# Design review: a minibinder against a bacterial CheW-like domain-containing protein

Target sequence: MKMLFNKIYLLLKFDDRYLLLPQSDIELVETTSAFSRYELEEVMTFNLNKDLLIQPNSKKSNYIVLFKVELIALLCEEVENIKCEEIDVQELSSVMKLSKSPVTHLAIYKDQIACVSNSKALVKYLLEL

Starting minibinder sequence: NEVEADMKEFMKIIEEAKEVGDPELDELVDELEEVLEEYQNDPDDEEIKLKLFFAVIDIAQALIRVRRRENQ

Here is the predicted structure of the unmutated complex.
Amino acid sequence: MKMLFNKIYLLLKFDDRYLLLPQSDIELVETTSAFSRYELEEVMTFNLNKDLLIQPNSKKSNYIVLFKVELIALLCEEVENIKCEEIDVQELSSVMKLSKSPVTHLAIYKDQIACVSNSKALVKYLLEL
Amino acid sequence: NEVEADMKEFMKIIEEAKEVGDPELDELVDELEEVLEEYQNDPDDEEIKLKLFFAVIDIAQALIRVRRRENQ
């Protein structure tokens, strides 16, 4: 076992990048239009570019992915549920291990490279902790 | 030092990618070389480090596409 025991991951697409998050870290996934019906007042929403840098929320995004922790959400273009058996997890090489990066691993899904993260790493990154 | 060791690894990636001779890879190598110049001038900048990270990922992704074409 490669130290990953989560059974389901969410694959988020944004700005031609792919991010894998454990489903267990996620409170809900909704369309941005439907999300306004939730009585959640102080959710911090973030839009990320292809380099995982924060960019203005003015870009059109179809989905919002809310974390269980810290009332933090990511905007994305697409989201897909993926079983852990469908992904091939890779360790980061030495030059790719960045102390302030939210990326913990790389993974391959149907010949597409995705960055693996989790809500704890992303919260730390997004809030500059 | 860490920057010197990092440069050796990046140069190895560049050399290997150039050996393929693919136009897409050649463009991505040019982009990595440009970001590497920024990195050498400001090695503690976190945004530059992320740009390096994704420049390498773009090369890796292109290598996968090249291998797929060769297997068809």
């Amino acid at each position: 076992m490669k130290m990953l025991f989560n059974k389901i991951y969410l694959l988020l697409k944004f700005d031609d990048r792919y991010l894998l998050l454990p489903q267990s870290d996620i409170e809900l996934v909704e369309t941005t239009s439907a999300f306004s019906r939730y009585e959640l007042e102080e959710v911090m929403t973030f839009n990320l570019n292809k380099d995982l840098l924060i960019q203005p929320n003015s870009k059109k995004s179809n989905y919002i992915v809310l974390f269980k922790v810290e009332l933090i959400a990511l905007l994305c273009e697409e989201v897909e549920n993926i079983k852990c058996e469908e992904i091939d997890v890779q360790e980061l090489s030495s030059v790719m291990k960045l102390s302030k990066s939210p990326v913990t691993h790389l993974a391959i899904y149907k010949d597409q490279i995705a960055c693996v993260s989790n809500s704890k790493a992303l919260v730390k990154y997004l809030l500059e902790l | 030092n860490e920057v010197e060791a990092d440069m050796k690894e990046f140069m190895k990636i560049i050399e290997e990618a150039k050996e393929v001779g693919d136009p897409e890879l050649d463009e991505l190598v040019d982009e990595l070389e440009e970001v590497l110049e920024e990195y050498q001038n400001d090695p503690d900048d976190e945004e530059i480090k992320l740009k390096l990270f994704f420049a390498v990922i773009d090369i890796a992704q292109a290598l996968i596409r090249v291998r797929r074409r060769e297997n068809q």

Every structure here is predicted, and every binding outcome is inferred from those models rather than measured.

## L50S, A60I and Q61F

In the starting design, binder L50 rests on target Y125, and binder A60 grazes target I113. Binder Q61 lies against target Q112 and I113, hydrogen-bonding to Q112 and to the backbone of D111 and I113.

Predicted affinity falls sharply, and the starting design remains the incumbent. S50 only brushes target S99, I60 hardly reaches target L106 and I113, and F61 keeps just a nonpolar contact with target I113. A phenyl ring cannot replace glutamine's hydrogen bonds, which is a likely cost, although the smaller side chain at binder position 50 may also contribute.

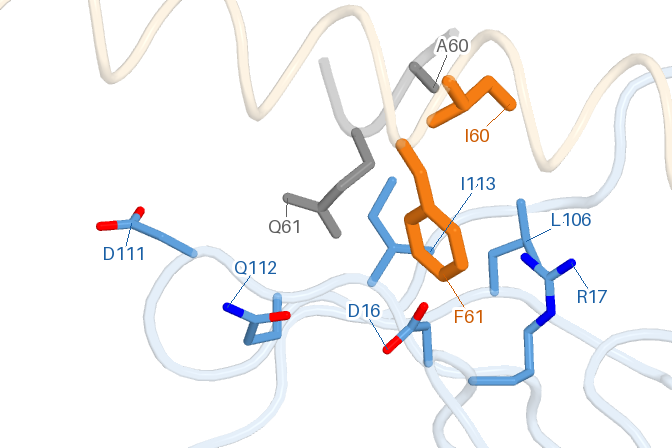
Q61F and A60I near target L106, D111, Q112 and I113, with old side chains in gray, new ones in orange and target residues in blue. Each close-up shows one of several predicted models, with close polar atoms joined by dashes; some don't hold up in repeat predictions, and the text doesn't count them.

## D6K

Binder D6, on helix 1, sits against target V95.

With lysine here, the modelled interaction gets stronger, and this mutant becomes the incumbent. K6 hydrogen-bonds to target S94 and lies along L98. Binder E9 also gains a hydrogen bond to target S94, binder F10 takes over from F53 against target L98, and binder E46 bonds to the target's K100 backbone. Lysine probably suits this spot because it offers both a long nonpolar stem and a polar tip.

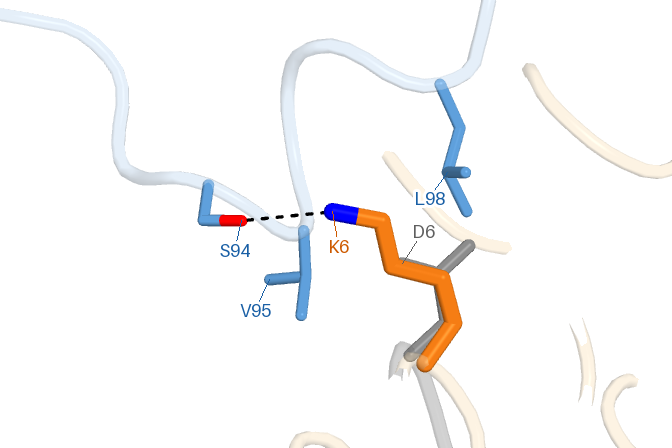
D6K beside target S94, V95 and L98.

## L50M

In the incumbent, binder L50 on helix 3 touches target L53, S99, S101 and Y125.

The change is predicted to be harmless but brings no gain, so it is not kept. M50 retains those neighbours and adds target L52. The site appears to accept either of these similarly sized hydrophobic side chains.

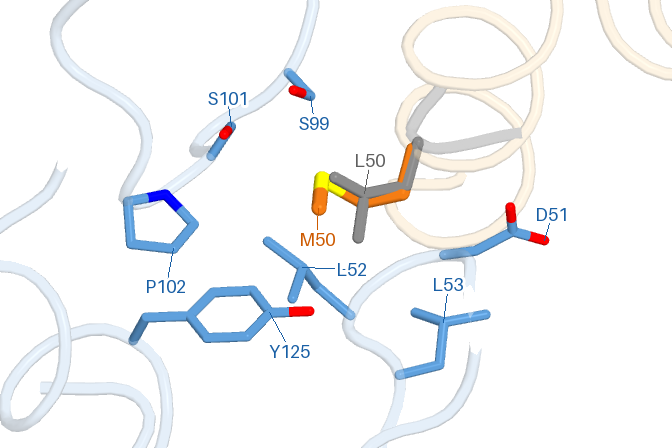
L50M among target L52, L53, S99, S101 and Y125.

## E9R, F54L and D58E

Binder E9 hydrogen-bonds to target S94 and touches V95. On helix 3, binder F54 covers target R17, D51, L52 and C115, while binder D58 forms a salt bridge with target R17.

This mutant is a far poorer predicted binder and is dropped. It cannot be placed reliably on the target, so there are no new contacts to interpret. The charge reversal on helix 1 and the reshaping opposite target R17 are both possible causes.

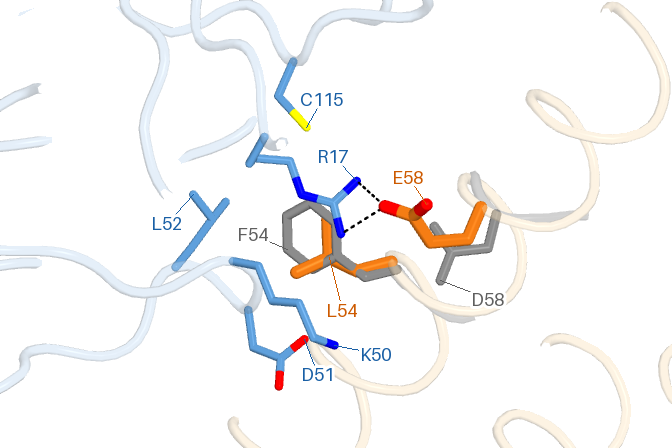
F54L and D58E with target R17, K50, D51, L52 and C115.

## F53V, V56T and A60Y

Binder F53 nestles against target L92, M96 and V103. Further along helix 3, V56 skims target V95 and M96, and A60 skims target I113.

Predicted affinity stays about level, and the incumbent stands. V53 keeps only target M96, T56 lightly touches target V95, and Y60 hydrogen-bonds to target S93. Binder I13 and L52 pick up target V95 and L98, respectively. Either the aromatic ring at binder position 53 is dispensable, or the new contacts offset its loss.

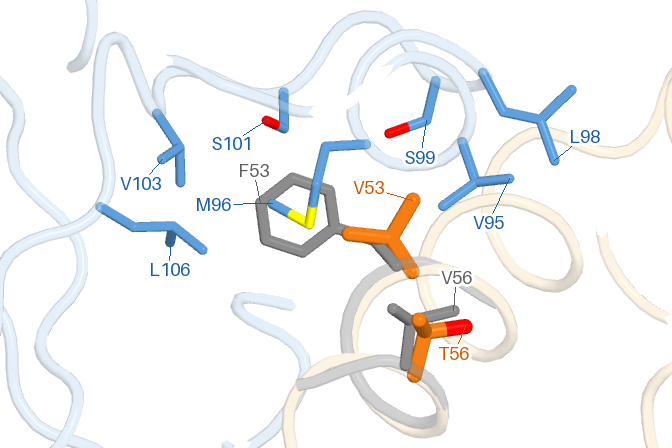
F53V and V56T near target V95, M96, L98 and V103.

## L50M, F54S and I57V

All of these changes lie on helix 3. Binder L50 touches target L53, S99, S101 and Y125; binder F54 covers target R17, D51, L52 and C115; and binder I57 meets target M96, L106 and I113.

Predicted affinity rises, and these changes join D6K in the incumbent. S54 hydrogen-bonds to target R17, D51 and the K50 backbone, and its own backbone also bonds to R17. V57 now rests on target R17, while M50 gains target L52 and gives up Y125. Binder D58 adds a salt bridge to target K50, and binder F53 and I64 reach target C115 and I108, respectively.

A small polar residue plausibly suits this charged patch better than a phenyl ring does. L50M alone makes little difference, which points toward F54S, I57V or the combination, but their shares cannot be separated.

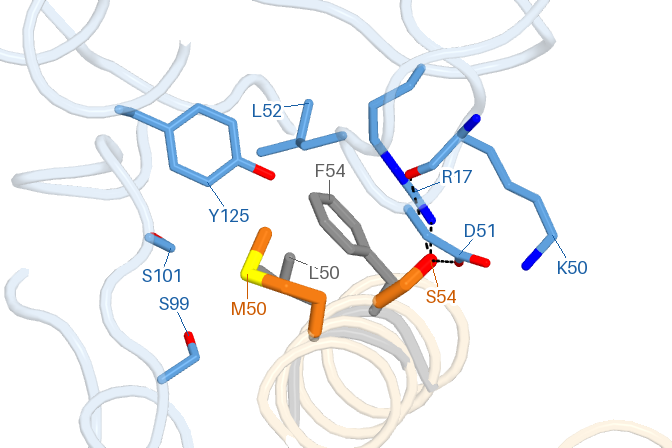
L50M and F54S with target R17, K50, D51, L52, S99 and S101.

## F10Y, E46I and A60Y

Binder F10 contacts target V95 and L98. Binder E46 lies against target K100 and hydrogen-bonds to its backbone, while binder A60 just reaches target I113.

The modelled interaction is about as strong as before, so nothing is carried forward. Y10 bonds to the target's V95 backbone but leaves L98. I46 trades its hydrogen bond for nonpolar contact with target K100, Y125 and L129. Y60 bonds to target S93 and leans on M96 and L106. The gains may simply balance the losses.

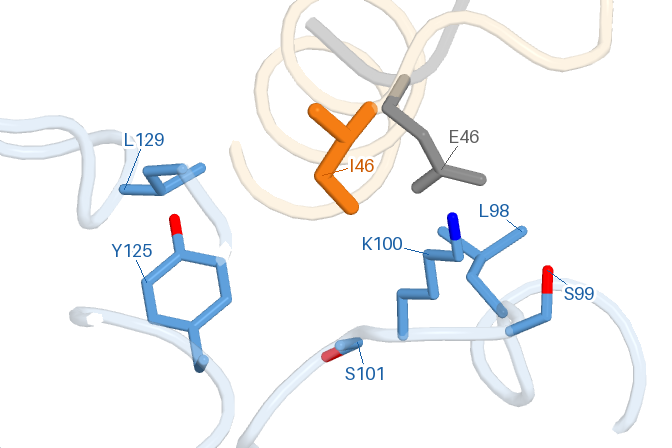
E46I near target K100, Y125 and L129.

## E9R, L52F and R68Q

Binder E9 engages target S94 and V95, and binder L52 grazes target L98. Near the end of helix 3, binder R68 forms a salt bridge with target D111.

The modelled interaction gets much weaker, and the incumbent stays. R9 still touches target V95 but loses the bond to S94, F52 brushes target V95, and Q68 hydrogen-bonds to target D111. Binder K6 lets go of target S94 and L98, and binder F10 also leaves L98. E9R has now appeared in two severe losses, perhaps because a positive charge close to binder K6 unsettles helix 1, but neither mutant isolates it.

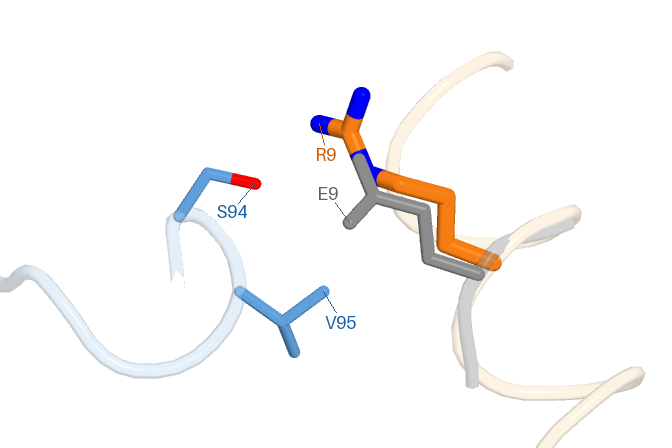
E9R beside target S94 and V95.

## E2L, E46N and K49W

Binder E2 has only glancing contact with target L98. Binder E46 bonds to the target's K100 backbone, and binder K49 runs along target L98 and S99.

Together the changes are predicted to be harmful and are discarded. L2 finds no lasting partner, N46 only skims target K100, S101 and Y125, and W49 shifts to target V95 and M96. Binder F10 and Y39 both lose target L98. The bulky tryptophan may disturb the way this target loop sits against the binder, though the other changes could share the cost.

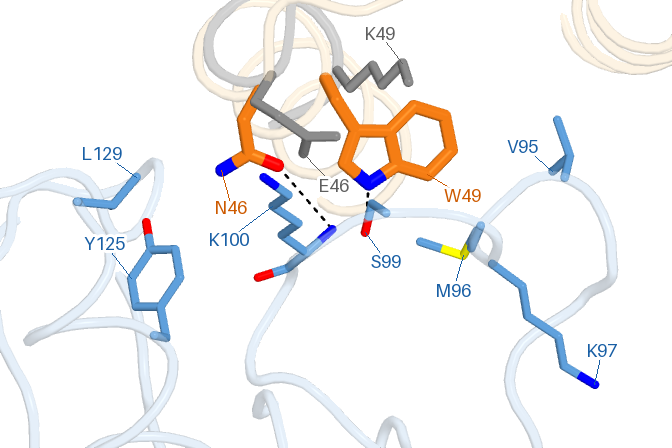
K49W and E46N near target V95, M96, S99, K100 and Y125.

## K51R

Binder K51, on helix 3, scarcely reaches target D51.

Predicted affinity is essentially unchanged, and lysine stays. R51 makes fuller contact with target D51 but forms no salt bridge. Exchanging one positive side chain for another at this marginal contact seems to matter little.

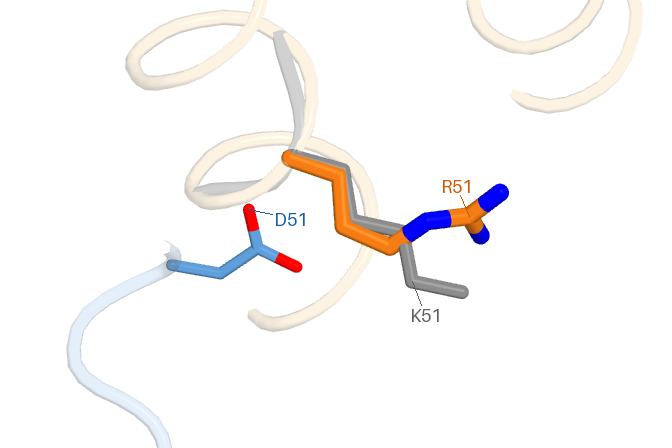
Binder K51R beside target D51.

## E9D, M50Q and I64V

Binder E9 bonds to target S94 and touches V95. Binder M50 sits among target L52, L53, S99 and S101, and binder I64 meets target I108, D111 and I113.

The mutant is a poorer predicted binder than the incumbent and is set aside. D9 keeps the bond to target S94 but loses V95, and V64 no longer reaches target I108. Q50 hydrogen-bonds to target S99 and the D51 backbone, yet loses target L52. Each change gives up a hydrophobic neighbour, and the new hydrogen bonds probably do not repay that.

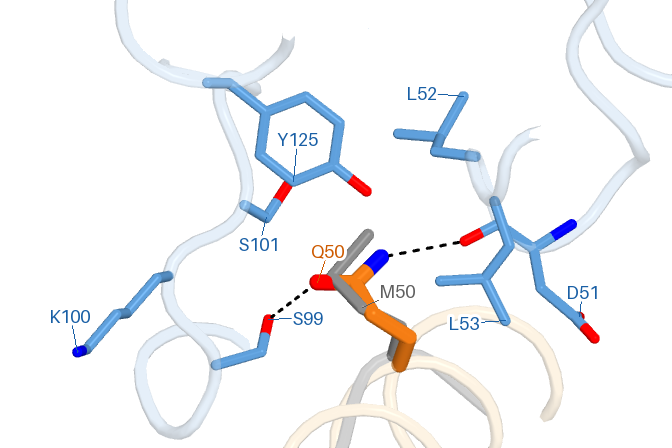
M50Q among target D51, L52, L53, S99 and S101.

## F10I, E46D and D58E

Binder F10 spans target V95 and L98, binder E46 bonds to the target's K100 backbone, and binder D58 forms salt bridges with target R17 and K50.

Predicted affinity falls, leaving the incumbent in place. I10 keeps only target V95, and binder K6 and Y39 also lose target L98. D46 exchanges the backbone bond for a salt bridge with target K100, while E58 pairs with target R17 alone. Every charge is preserved, so side-chain length and shape are the likely issue, although no single change can be blamed.

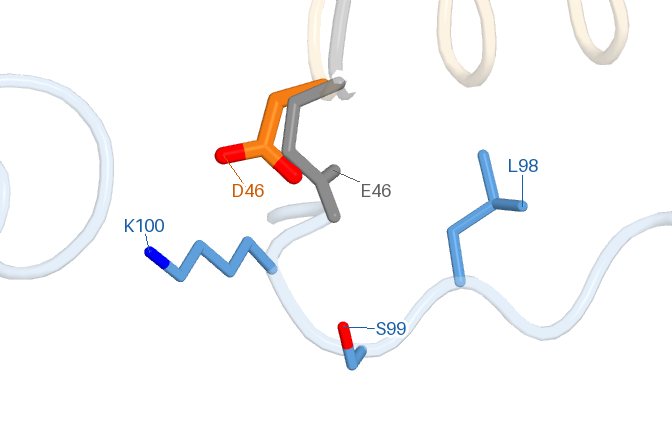
E46D beside target L98, S99 and K100.

## F53Y, V56L and R68Y

Binder F53 fits against target M96, V103 and C115, and binder V56 also touches target M96. Binder R68 pairs with target D111.

The combination is predicted to be very harmful and is not adopted. Y53 keeps the same neighbours, L56 adds target V95, and Y68 lies against target K110 and D111 without a salt bridge. Elsewhere, binder M50 loses target L53, and binder S54 and Q61 lose their respective hydrogen bonds to the target's K50 backbone and Q112. Losses spread along helix 3 suggest that added bulk shifts how the whole helix sits.

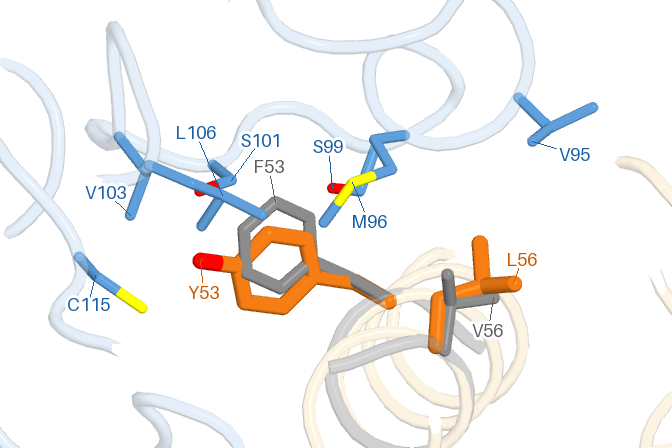
F53Y and V56L near target V95, M96, V103 and C115.

## I64L

Binder I64 contacts target I108, D111 and I113.

This mutant is neither a better nor a poorer predicted binder, so isoleucine remains. L64 holds target I108 and D111 but leaves I113. A hydrophobic side chain of this size appears sufficient, even with different branching.

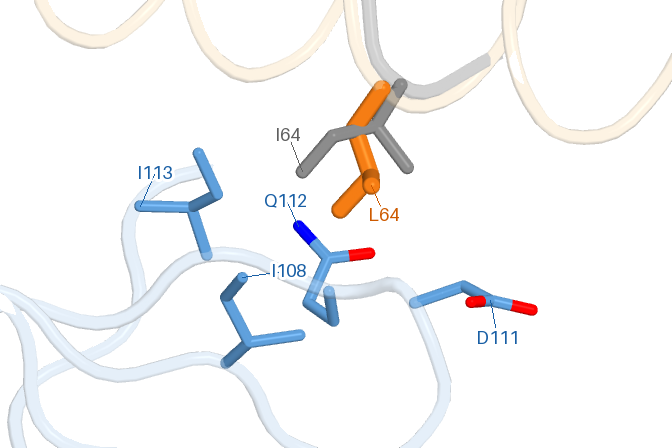
I64L with target I108, D111, Q112 and I113.

## R68I

Binder R68 contributes a salt bridge to target D111.

Predicted affinity holds roughly steady, and the incumbent is retained. I68 rests against target D111, while binder K6 loses target S94 and L98 and binder F10 loses L98. The salt bridge appears dispensable, so its loss alone is unlikely to explain the mutants containing R68Q or R68Y. The result also cautions against reading much into those helix 1 contacts, which disappear here without a clear penalty.

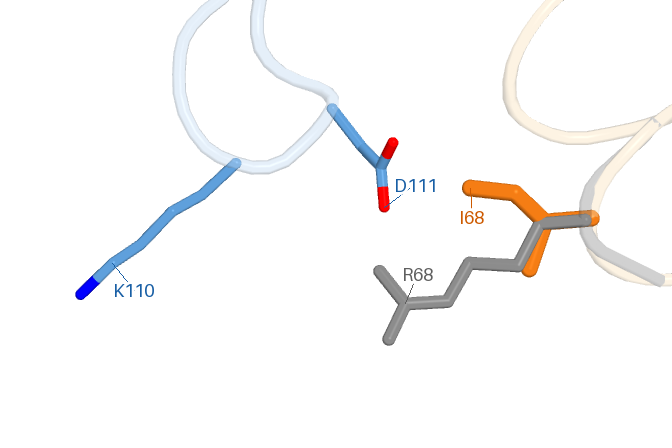
R68I beside target K110 and D111.

## E46I

Binder E46, early in helix 3, touches target K100 and hydrogen-bonds to its backbone.

On its own, the change is predicted to be harmless, with no gain to carry forward. I46 again contacts target K100, Y125 and L129, while binder F10 and Y39 lose target L98. The added hydrophobic contact plausibly compensates for the missing hydrogen bond, which the short, polar asparagine and aspartate would be less able to do.

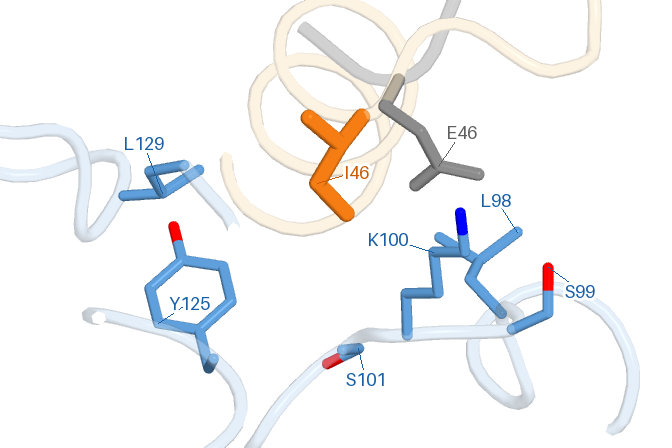
E46I with target S99, K100, Y125 and L129.

## The design carrying D6K, L50M, F54S and I57V

The last incumbent is the best design overall. It is a better predicted binder than the starting design, and its interface is modelled with confidence.

Final sequence: NEVEAKMKEFMKIIEEAKEVGDPELDELVDELEEVLEEYQNDPDDEEIKMKLFSAVVDIAQALIRVRRRENQ

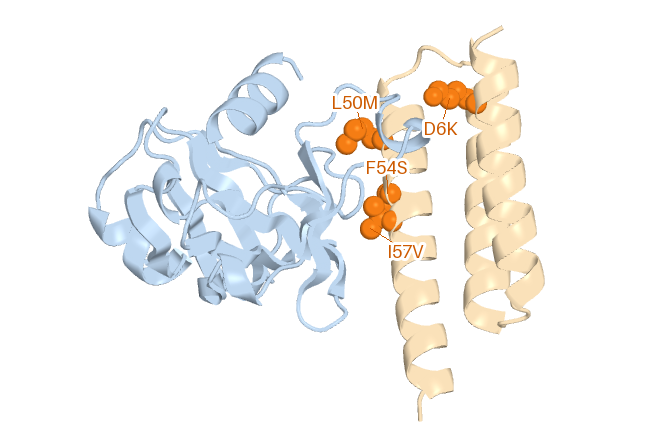
The final complex, with the target in pale blue, the binder in pale orange and the side chains of D6K, L50M, F54S and I57V as orange spheres.

## What the predictions favor

Binder helix 3 carries most of the interface. Opposite target R17, K50 and D51, the predictions favor compact side chains: S54 for hydrogen bonds, D58 for salt bridges and V57 alongside, though this evidence comes from combined changes. They also favor leucine or methionine at binder position 50, hydrophobic residues such as F53 and V56 against target M96, and Q61 bonding to the target's D111 to I113 segment. Binder position 64 accepts isoleucine or leucine.

Helix 1 meets target S94, V95 and L98. Here D6K is the only change predicted to be helpful on its own, and the models support keeping glutamate at binder position 9 and an aromatic residue at 10. There is more freedom elsewhere on the binder, where positions 46 and 68 tolerate isoleucine and 51 tolerates arginine.

Every predicted loss comes from several changes at once, so the warnings are provisional. The models favor avoiding arginine at binder position 9, polar residues at 50, glutamate at 58, loss of hydrogen bonding at 61, and extra bulk at 49, 53 and 56.